Mutating a minibinder against a Cytophagales calycin-like beta-barrel protein

The target is a calycin-like beta-barrel protein from Cytophagales, with the sequence MKKLFTYSLFLAVLLVNSGAGCGGNKTDDPEPGAQAFLRMKINGKVWTATSKITGVAGKVPGIADQGIISFSGDAGKDNLTVNIYGSTAPGTYIIMPQSAGGSIAALSLSDGSVNGSYLSTKAPGSSLTVKITQASDTRVSGTFSGTLNLEYALGTGTAGPTTVTITDGEFLTID

The starting binder has the sequence SKRIYKVLKKNLRSFKEALKLMKKELENSKDDEKEEKKETIEKLIEEIERLEKKVEEAEKEESQ

Computed backbone of the complex, before any changes:
């Protein structure tokens, strides 16, 4: 049996770092060698998105110049989605219960028998700090960390922890 | 843009699905769990209403 079947999530992240130079030629072009990624540690365990890594920043027409910065990704049935309203610019954003404009971070974790939803809106103590380094219609990048609390769980199994701590969050979306 | 409209619609669909499932869970919940689930349902309804307004505004702009 070849050890090359060791795919994957872990080593694929390393390959994303393989030396893209500068060279953007079009507004939507990724950097040479760049790939979209989304990863973090949840309570110290590595979590890496494997599909549907996407993001966007732009104005929401008709809602009084309200901007949005959004990114998301899936790992199987797990999902992280982050929506920041009220801006389209790089910067640091703190998403907390009752964030202005309805900004929200939501993490769905599933073990097959139960799905737990961890939200930035569940008081007390939940918050996600997001540093956005790029924000455009086709590319969003940055880092994030914080604490999300279990808002609800659905299914027949026992819900996981009531709180998750997110560290080492990092992402790049290319659309 | 179309991409922002798609993001808002996806979020709305996800919250509506969660609301549907939470209402079903409430029907089958033990009495000592019902109040917390009602509070969660109320929060989901509020979030859905906010998103519906954002989607409606984005829909007008996309149909111009």
């Amino acid at each position: 049996m070849k050890k090359l079947f060791t795919y994957s999530l872990f080593l694929a992240v390393l390959l994303v770092n393989s030396g893209a130079g500068c060279g953007g030629n079009k507004t939507d072009d990724p950097e040479p060698g760049a790939q979209a990624f989304l990863r973090m540690k949840i309570n110290g365990k590595v979590w890496t998105a494997t599909s549907k890594i996407t993001g966007v920043a732009g104005k929401v027409p008709g809602i009084a110049d309200q901007g949005i910065i959004s990114f998301s990704g899936d790992a199987g049935k797990d999902n992280l989605t982050v929506n920041i309203y009220g801006s389209t610019a790089p910067g640091t954003y703190i998403i907390m219960p009752q964030s202005a404009g309805g900004s929200i971070a939501a993490l769905s974790l599933s073990d097959g028998s139960v799905n737990g939803s961890y939200l930035s809106t569940k008081a007390p103590g939940s918050s996600l700090t997001v540093k956005i380094t790029q924000a455009s219609d086709t590319r969003v990048s940055g880092t994030f960390s914080g604490t999300l609390n279990l808002e609800y769980a659905l299914g027949t199994g026992t819900a996981g922890p009531t709180t998750v701590t997110i560290t080492d969050g990092e992402f790049l979306t290319i659309d | 843009s179309k991409r922002i409209y798609k993001v808002l619609k996806k979020n709305l669909r996800s919250f509506k699905e969660a609301l549907k499932l939470m209402k079903k869970e409430l029907e089958n919940s033990k009495d000592d769990e019902k109040e917390e689930k009602k509070e969660t349902i109320e929060k989901l309804i509020e979030e859905i209403e906010r998103l519906e307004k954002k989607v409606e505004e984005a829909e007008k702009e996309e149909s111009q």

Every structure and outcome here comes from prediction, and none from measurement.

Round 1 makes I4L and E57A in the starting binder. I4, on helix 1, packs against target V56, G58, V60 and I68, while E57, on helix 2, rests on target G62. The pair is predicted to be deleterious, and the start remains the running best. The variant cannot be placed reliably on the target. Leucine may fit this nonpolar patch less well than beta-branched isoleucine.

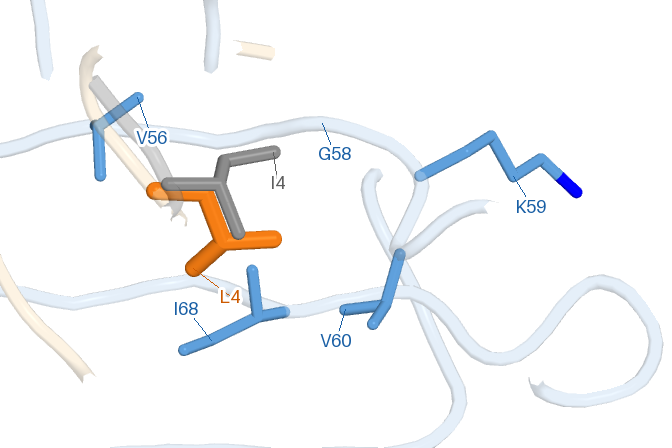
I4L is overlaid on the earlier pose near target V56, G58, V60 and I68, with the old side chain gray, the new one orange and target residues blue. The close-ups each come from a single predicted structure, whose polar contacts are dashed; the text goes by what most predictions agree on, which may be fewer bonds.

Round 2 combines E57A with E47T, where the glutamate grazes target G102 and I104. This is predicted to be beneficial and becomes the running best. T47 makes no stable contact, but A57 packs on target G62 and I63, and binder A58 gains a backbone hydrogen bond to target P61. Shedding charge may let helix 2 settle against this loop. The result also casts suspicion on I4L in round 1.

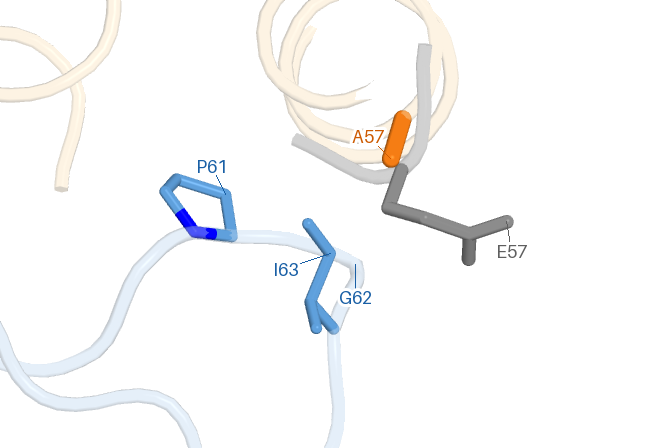
E57A is shown beside target P61, G62 and I63.

Round 3 introduces R3E, L21R, E36I and E62D. Binder R3 forms a salt bridge with target D175 and hydrogen bonds to T54 and the backbone of G55 and D137. L21 packs on target L154, while E36 and E62 only brush target K122 and P61, respectively. The set is predicted to be strongly deleterious and is dropped. No dependable pose emerges, plausibly because E3 would face the negative charge of D175.

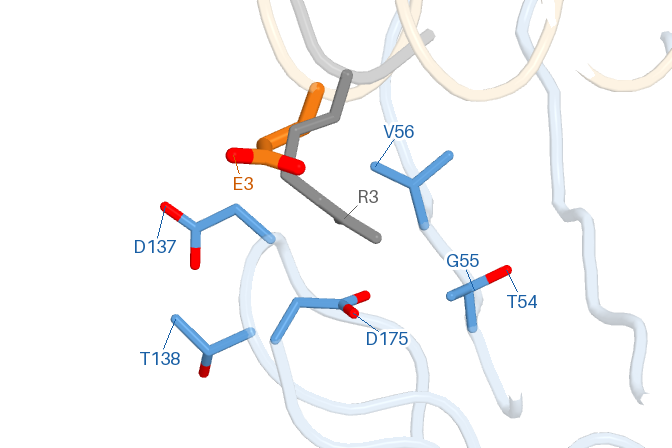
R3E is shown with target T54, G55, D137 and D175.

Round 4 tests A18E and L51F. Binder A18 packs on target Y152, and L51 lightly touches target Y85. The pair is predicted to be strongly deleterious and is discarded. Both new residues keep the same partners, so the contacts offer no explanation, although burying a carboxylate against Y152 could be costly.

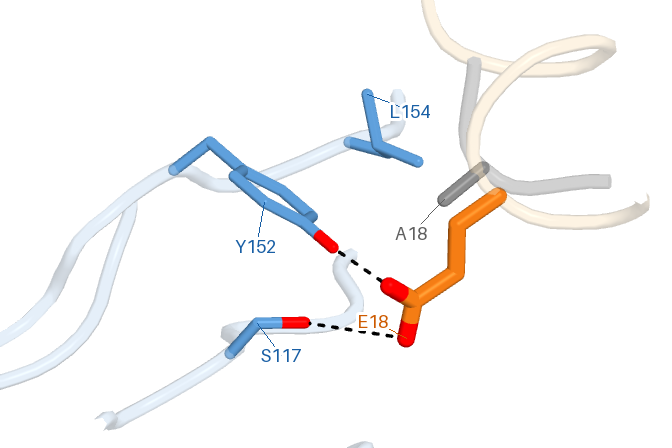
A18E is shown near target S117, Y152 and L154.

Round 5 makes T40R and E61A on helix 2. T40 lies against target Y152, and E61 against target P61 and G62. The combination is predicted to be beneficial and is carried forward. R40 forms a salt bridge with target E151 and a hydrogen bond to the T121 backbone, while A61 stays on P61. These new bonds may outweigh the nearby positive charge of target K122.

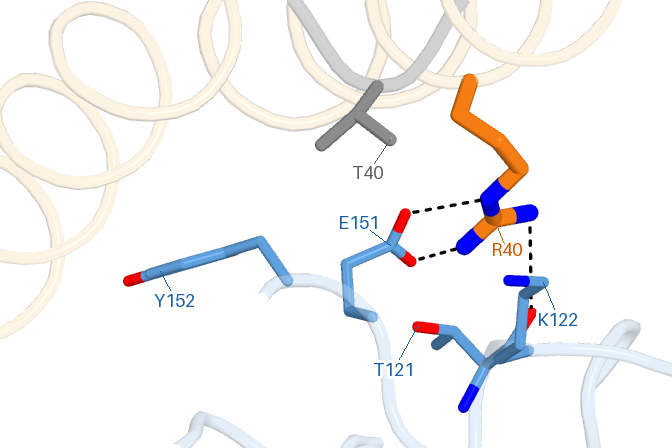
T40R is shown among target T121, K122, E151 and Y152.

Round 6 brings V7I and L8S to helix 1. V7 skims target V56, S70 and N83, and L8 packs on target Y85. A strongly deleterious effect is predicted, so neither is kept. The binder has no reliable placement. Serine gives up leucine's nonpolar surface, and isoleucine may crowd the target's strands.

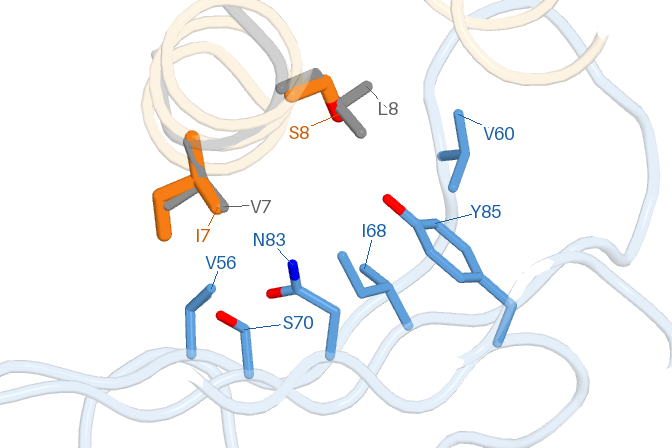
V7I and L8S are shown with target V56, I68, S70, N83 and Y85.

Round 7 combines R3Y, L8T, L21I and A58V. Binder R3 pairs with target D175, L8 packs on Y85, L21 now lies on Y152, and A58 packs and hydrogen bonds with P61. The set is predicted to be strongly deleterious and is rejected. Again the pose is uncertain. Losing the charge of R3 or the bulk of L8 would fit rounds 3 and 6, but neither loss is isolated.

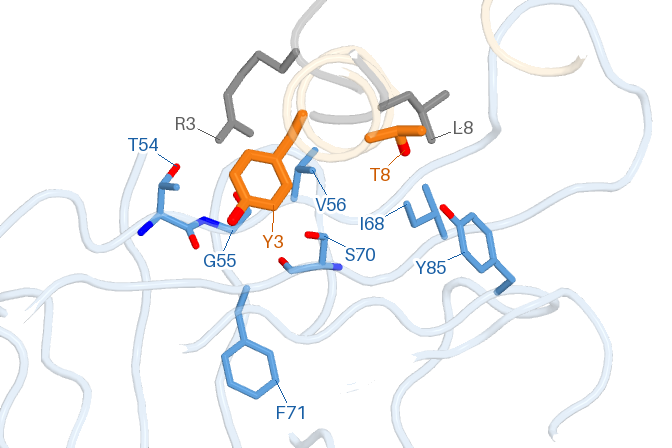
R3Y and L8T are overlaid on the earlier pose near target T54, V56, I68 and Y85.

Round 8 makes F15I, A18F, L21W and E25M along helix 1. F15 packs on target I104, A18 and L21 lie on target Y152, and E25 grazes target E151 to A153. These mutations are predicted to be strongly deleterious, leaving the running best unchanged. The binder adopts a different pose, with I15 on target A12, W21 just reaching L154, and F18 and M25 without stable partners. The reshaped helix face probably no longer fits around Y152.

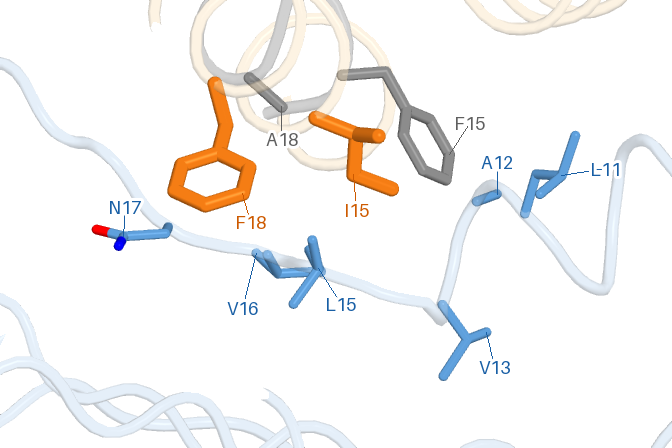
F15I and A18F are shown near target L11, A12, V13 and L15, with the old binder overlaid on the new pose.

Round 9 tests F15M, M22L, E25Q and A61E. Binder F15 contacts target I104, M22 spans E151 and Y152, E25 skims that same stretch, and A61 sits on P61. The variant is predicted to be deleterious and is set aside. Q25 gains a hydrogen bond to the target A153 backbone, M15 keeps I104, and E61 adds G62. However, L22 loses target E151 and binder I4 loses target V60, so reduced packing may outweigh the gains.

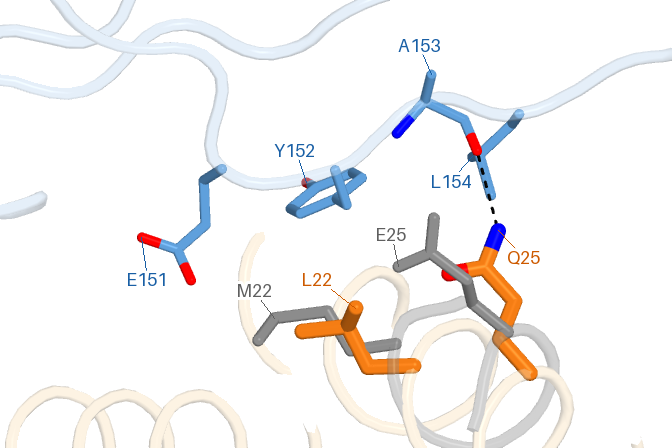
E25Q and M22L are shown beside target E151, Y152, A153 and L154.

Round 10 introduces M22H, R40K and A57Q. Binder M22 packs on target E151 and Y152, R40 bonds to E151 and T121, and A57 lies on G62 and I63. Together they are predicted to be strongly deleterious, and none is retained. Q57 keeps the same partners, but H22 touches only Y152. K40 bonds to the E151 backbone without the salt bridge and stays near target K122, so it may carry the repulsion without arginine's compensation.

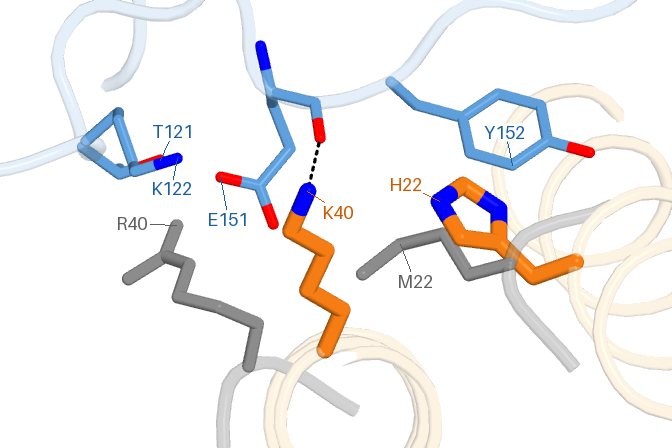
R40K and M22H are shown with target T121, K122, E151 and Y152.

Round 11 makes N11Q, K43I and A57V. Binder N11 hydrogen bonds to target N83, K43 has no stable partner, and A57 packs on target G62 and I63. The trio is predicted to be beneficial and becomes the running best. Contacts at all three positions are unchanged and do not explain the gain. Removing a lysine from the vicinity of target K122 may help.

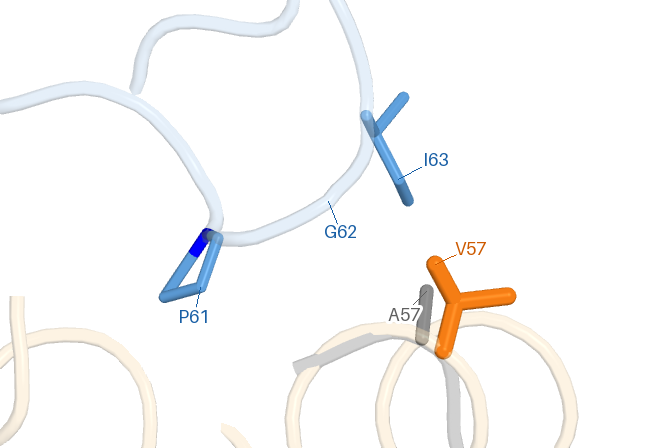
A57V is shown against target P61, G62 and I63.

Round 12 combines L21H, K54Y and V57A. Binder L21 packs on target Y152, K54 touches I63 and bonds to the G101 backbone, and V57 lies on G62 and I63. The prediction is again beneficial, and all three are kept. Y54 packs among target V60, I63, Q66 and Y85 and hydrogen bonds to Q66. H21 reaches both Y152 and L154, while A57 keeps valine's partners. Tyrosine plausibly suits its site by offering a broad ring for packing and a hydroxyl for polar contact.

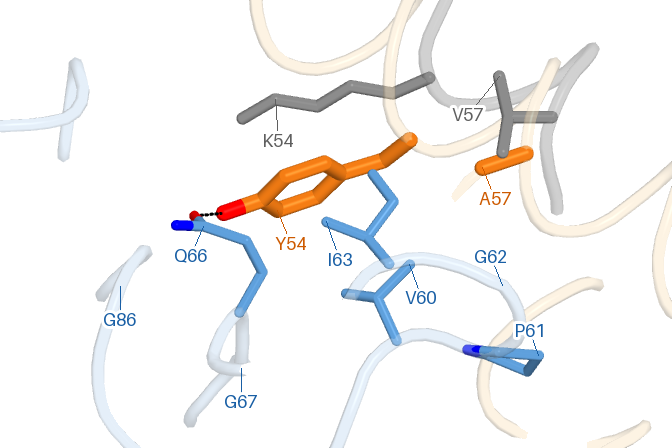
K54Y and V57A are shown near target V60, G62, I63 and Q66.

Round 13 tests R40A and T47E. Binder R40 holds its salt bridge with target E151, and T47 now packs on target I104 and bonds to the G102 backbone. This pair is predicted to be strongly deleterious and is dropped. The pose shifts, with A40 touching E151 and Y152 and E47 hydrogen bonding to target N83 and Y85, while binder F15 leaves I104. The lost salt bridge and the longer, charged residue at 47 could both displace the binder.

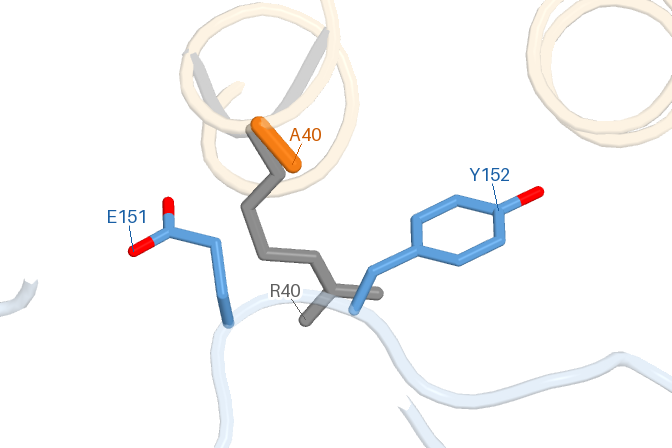
R40A is shown beside target E151 and Y152, with the old binder overlaid on the new pose.

Round 14 introduces H21F, I43T and L51Y. Binder H21 packs on target Y152 and L154, I43 has settled against P97, Q98 and T121, and L51 lies on Y85. A strongly deleterious effect is predicted, and the running best stands. F21 keeps its partners and Y51 adds a hydrogen bond to Y85, but T43 loses stable contact and binder Q11 loses its bonds to target S70 and Y85. Threonine may be too small, and Y51 may disturb the nearby polar network.

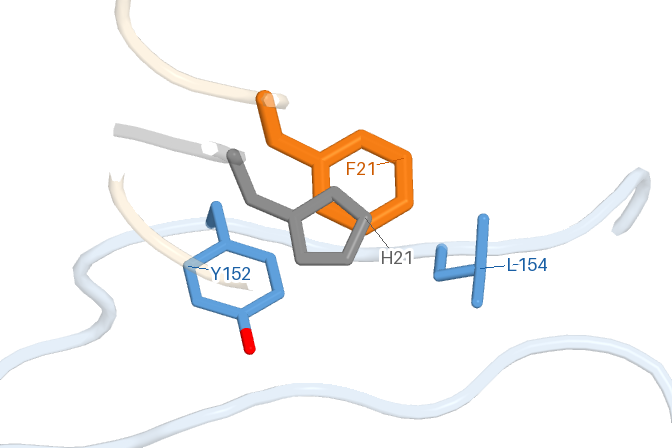
H21F is shown next to target Y152 and L154.

Round 15 pairs M22L with L44Y. Binder M22 spans target E151 and Y152, and L44 lightly touches I104 and L119. The mutations are predicted to be deleterious and are not kept. Y44 hydrogen bonds to E151, but L22 loses Y152. As in rounds 9 and 10, the replacement at 22 covers only part of methionine's site, suggesting that a long, flexible chain fits best.

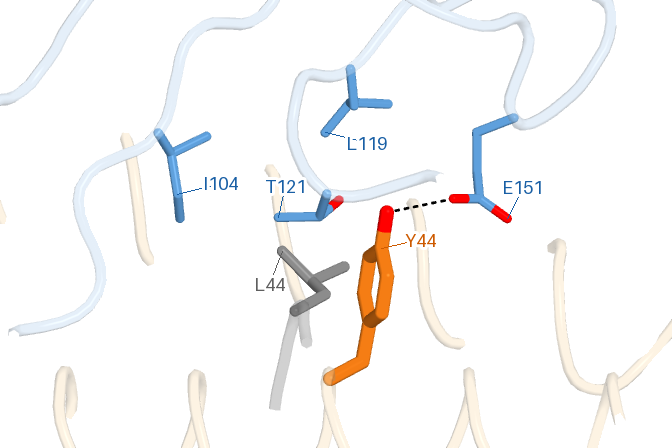
L44Y is shown among target I104, L119, T121 and E151.

Round 16 makes E25L, R50K and A57L. Binder E25 packs on target Y152, and A57 on G62 and I63. R50 lies against target Y85 and hydrogen bonds to Q66 and the G101 backbone. The set is predicted to be strongly deleterious and is discarded. L25 keeps Y152 and L57 touches V60 and I63, but K50 retains only packing on G101. Lysine preserves the charge, yet probably cannot replace the flat, multiply bonding guanidinium group.

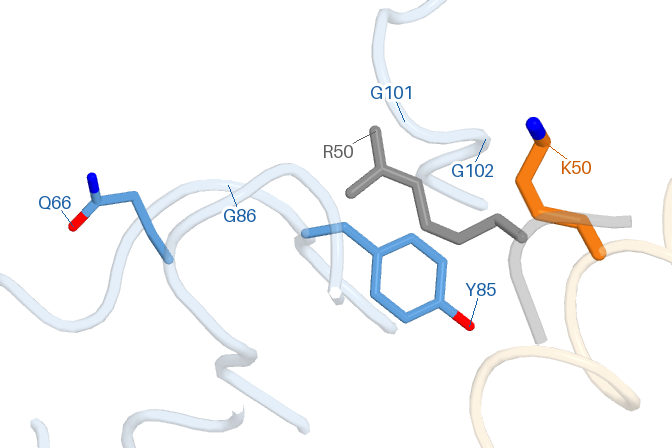
R50K is shown with target Q66, Y85, G101 and G102.

Round 17 combines Q11N, A18H, N28K and A58F. Binder Q11 hydrogen bonds to target S70, N83 and Y85, A18 packs on Y152, N28 has no stable partner, and A58 packs and bonds with P61. The set is predicted to be beneficial and becomes the running best. N11 keeps the bonds to S70 and N83, and K28 stays free. H18 packs on target A106, L119 and Y152 and hydrogen bonds to Y152, while F58 covers V60 and P61. The rings may fill space that alanine leaves open, with histidine supplying a bond that E18 and F18 did not make.

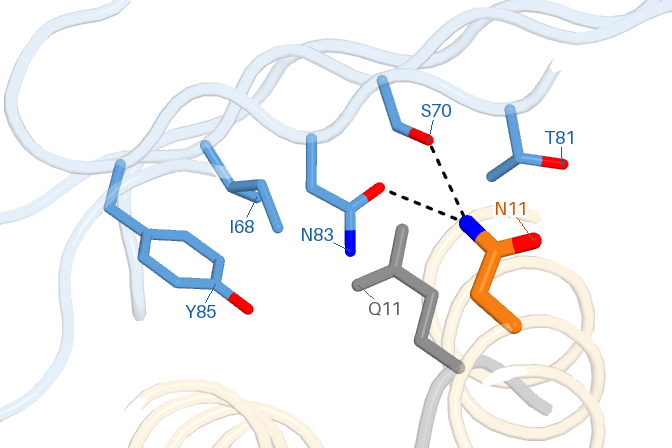
Q11N is shown near target S70, N83 and Y85.

The round 17 design is the best overall. It is predicted to be a large improvement on the start, with a confidently modelled interface, and its sequence is SKRIYKVLKKNLRSFKEHLKHMKKELEKSKDDEKEEKKERIEILIETIERLEKYVEAFEKAESQ

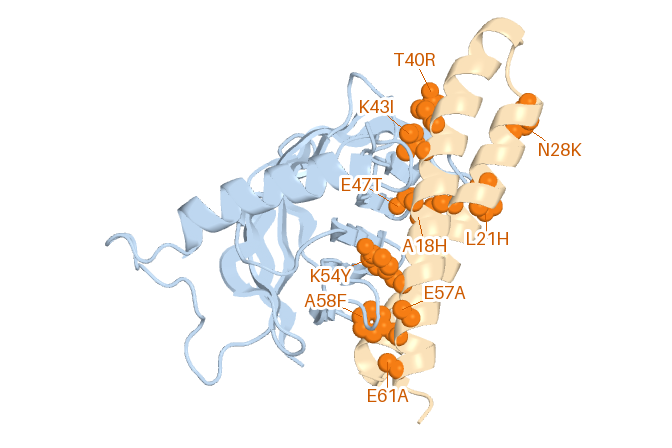
The final complex is shown with the target pale blue, the binder pale orange and the side chains that differ from the start as orange spheres.

Because mutations always come in groups, the preferences at single positions are inferences. On binder helix 1, the predictions favor arginine at 3 opposite target D175, nonpolar I4, V7 and L8 over target V56 and I68, and an amide at 11 for target S70 and N83. They also favor phenylalanine at 15 on target I104, with histidines at 18 and 21 and methionine at 22 around target Y152.

On helix 2, they favor arginine at 40 for target E151 and at 50 for target Q66 and G101, isoleucine at 43 against target P97 and Q98, and a small, uncharged residue at 47. The target loop from V60 to Q66 appears best matched by aromatic rings at binder 54 and 58 and small nonpolar residues at 57 and 61. The predictions disfavor replacing these arginines, even with lysine at 40 or 50, as well as acids at 18 or 47, small polar residues at 8 or 43, and aromatic rings at 44 or 51.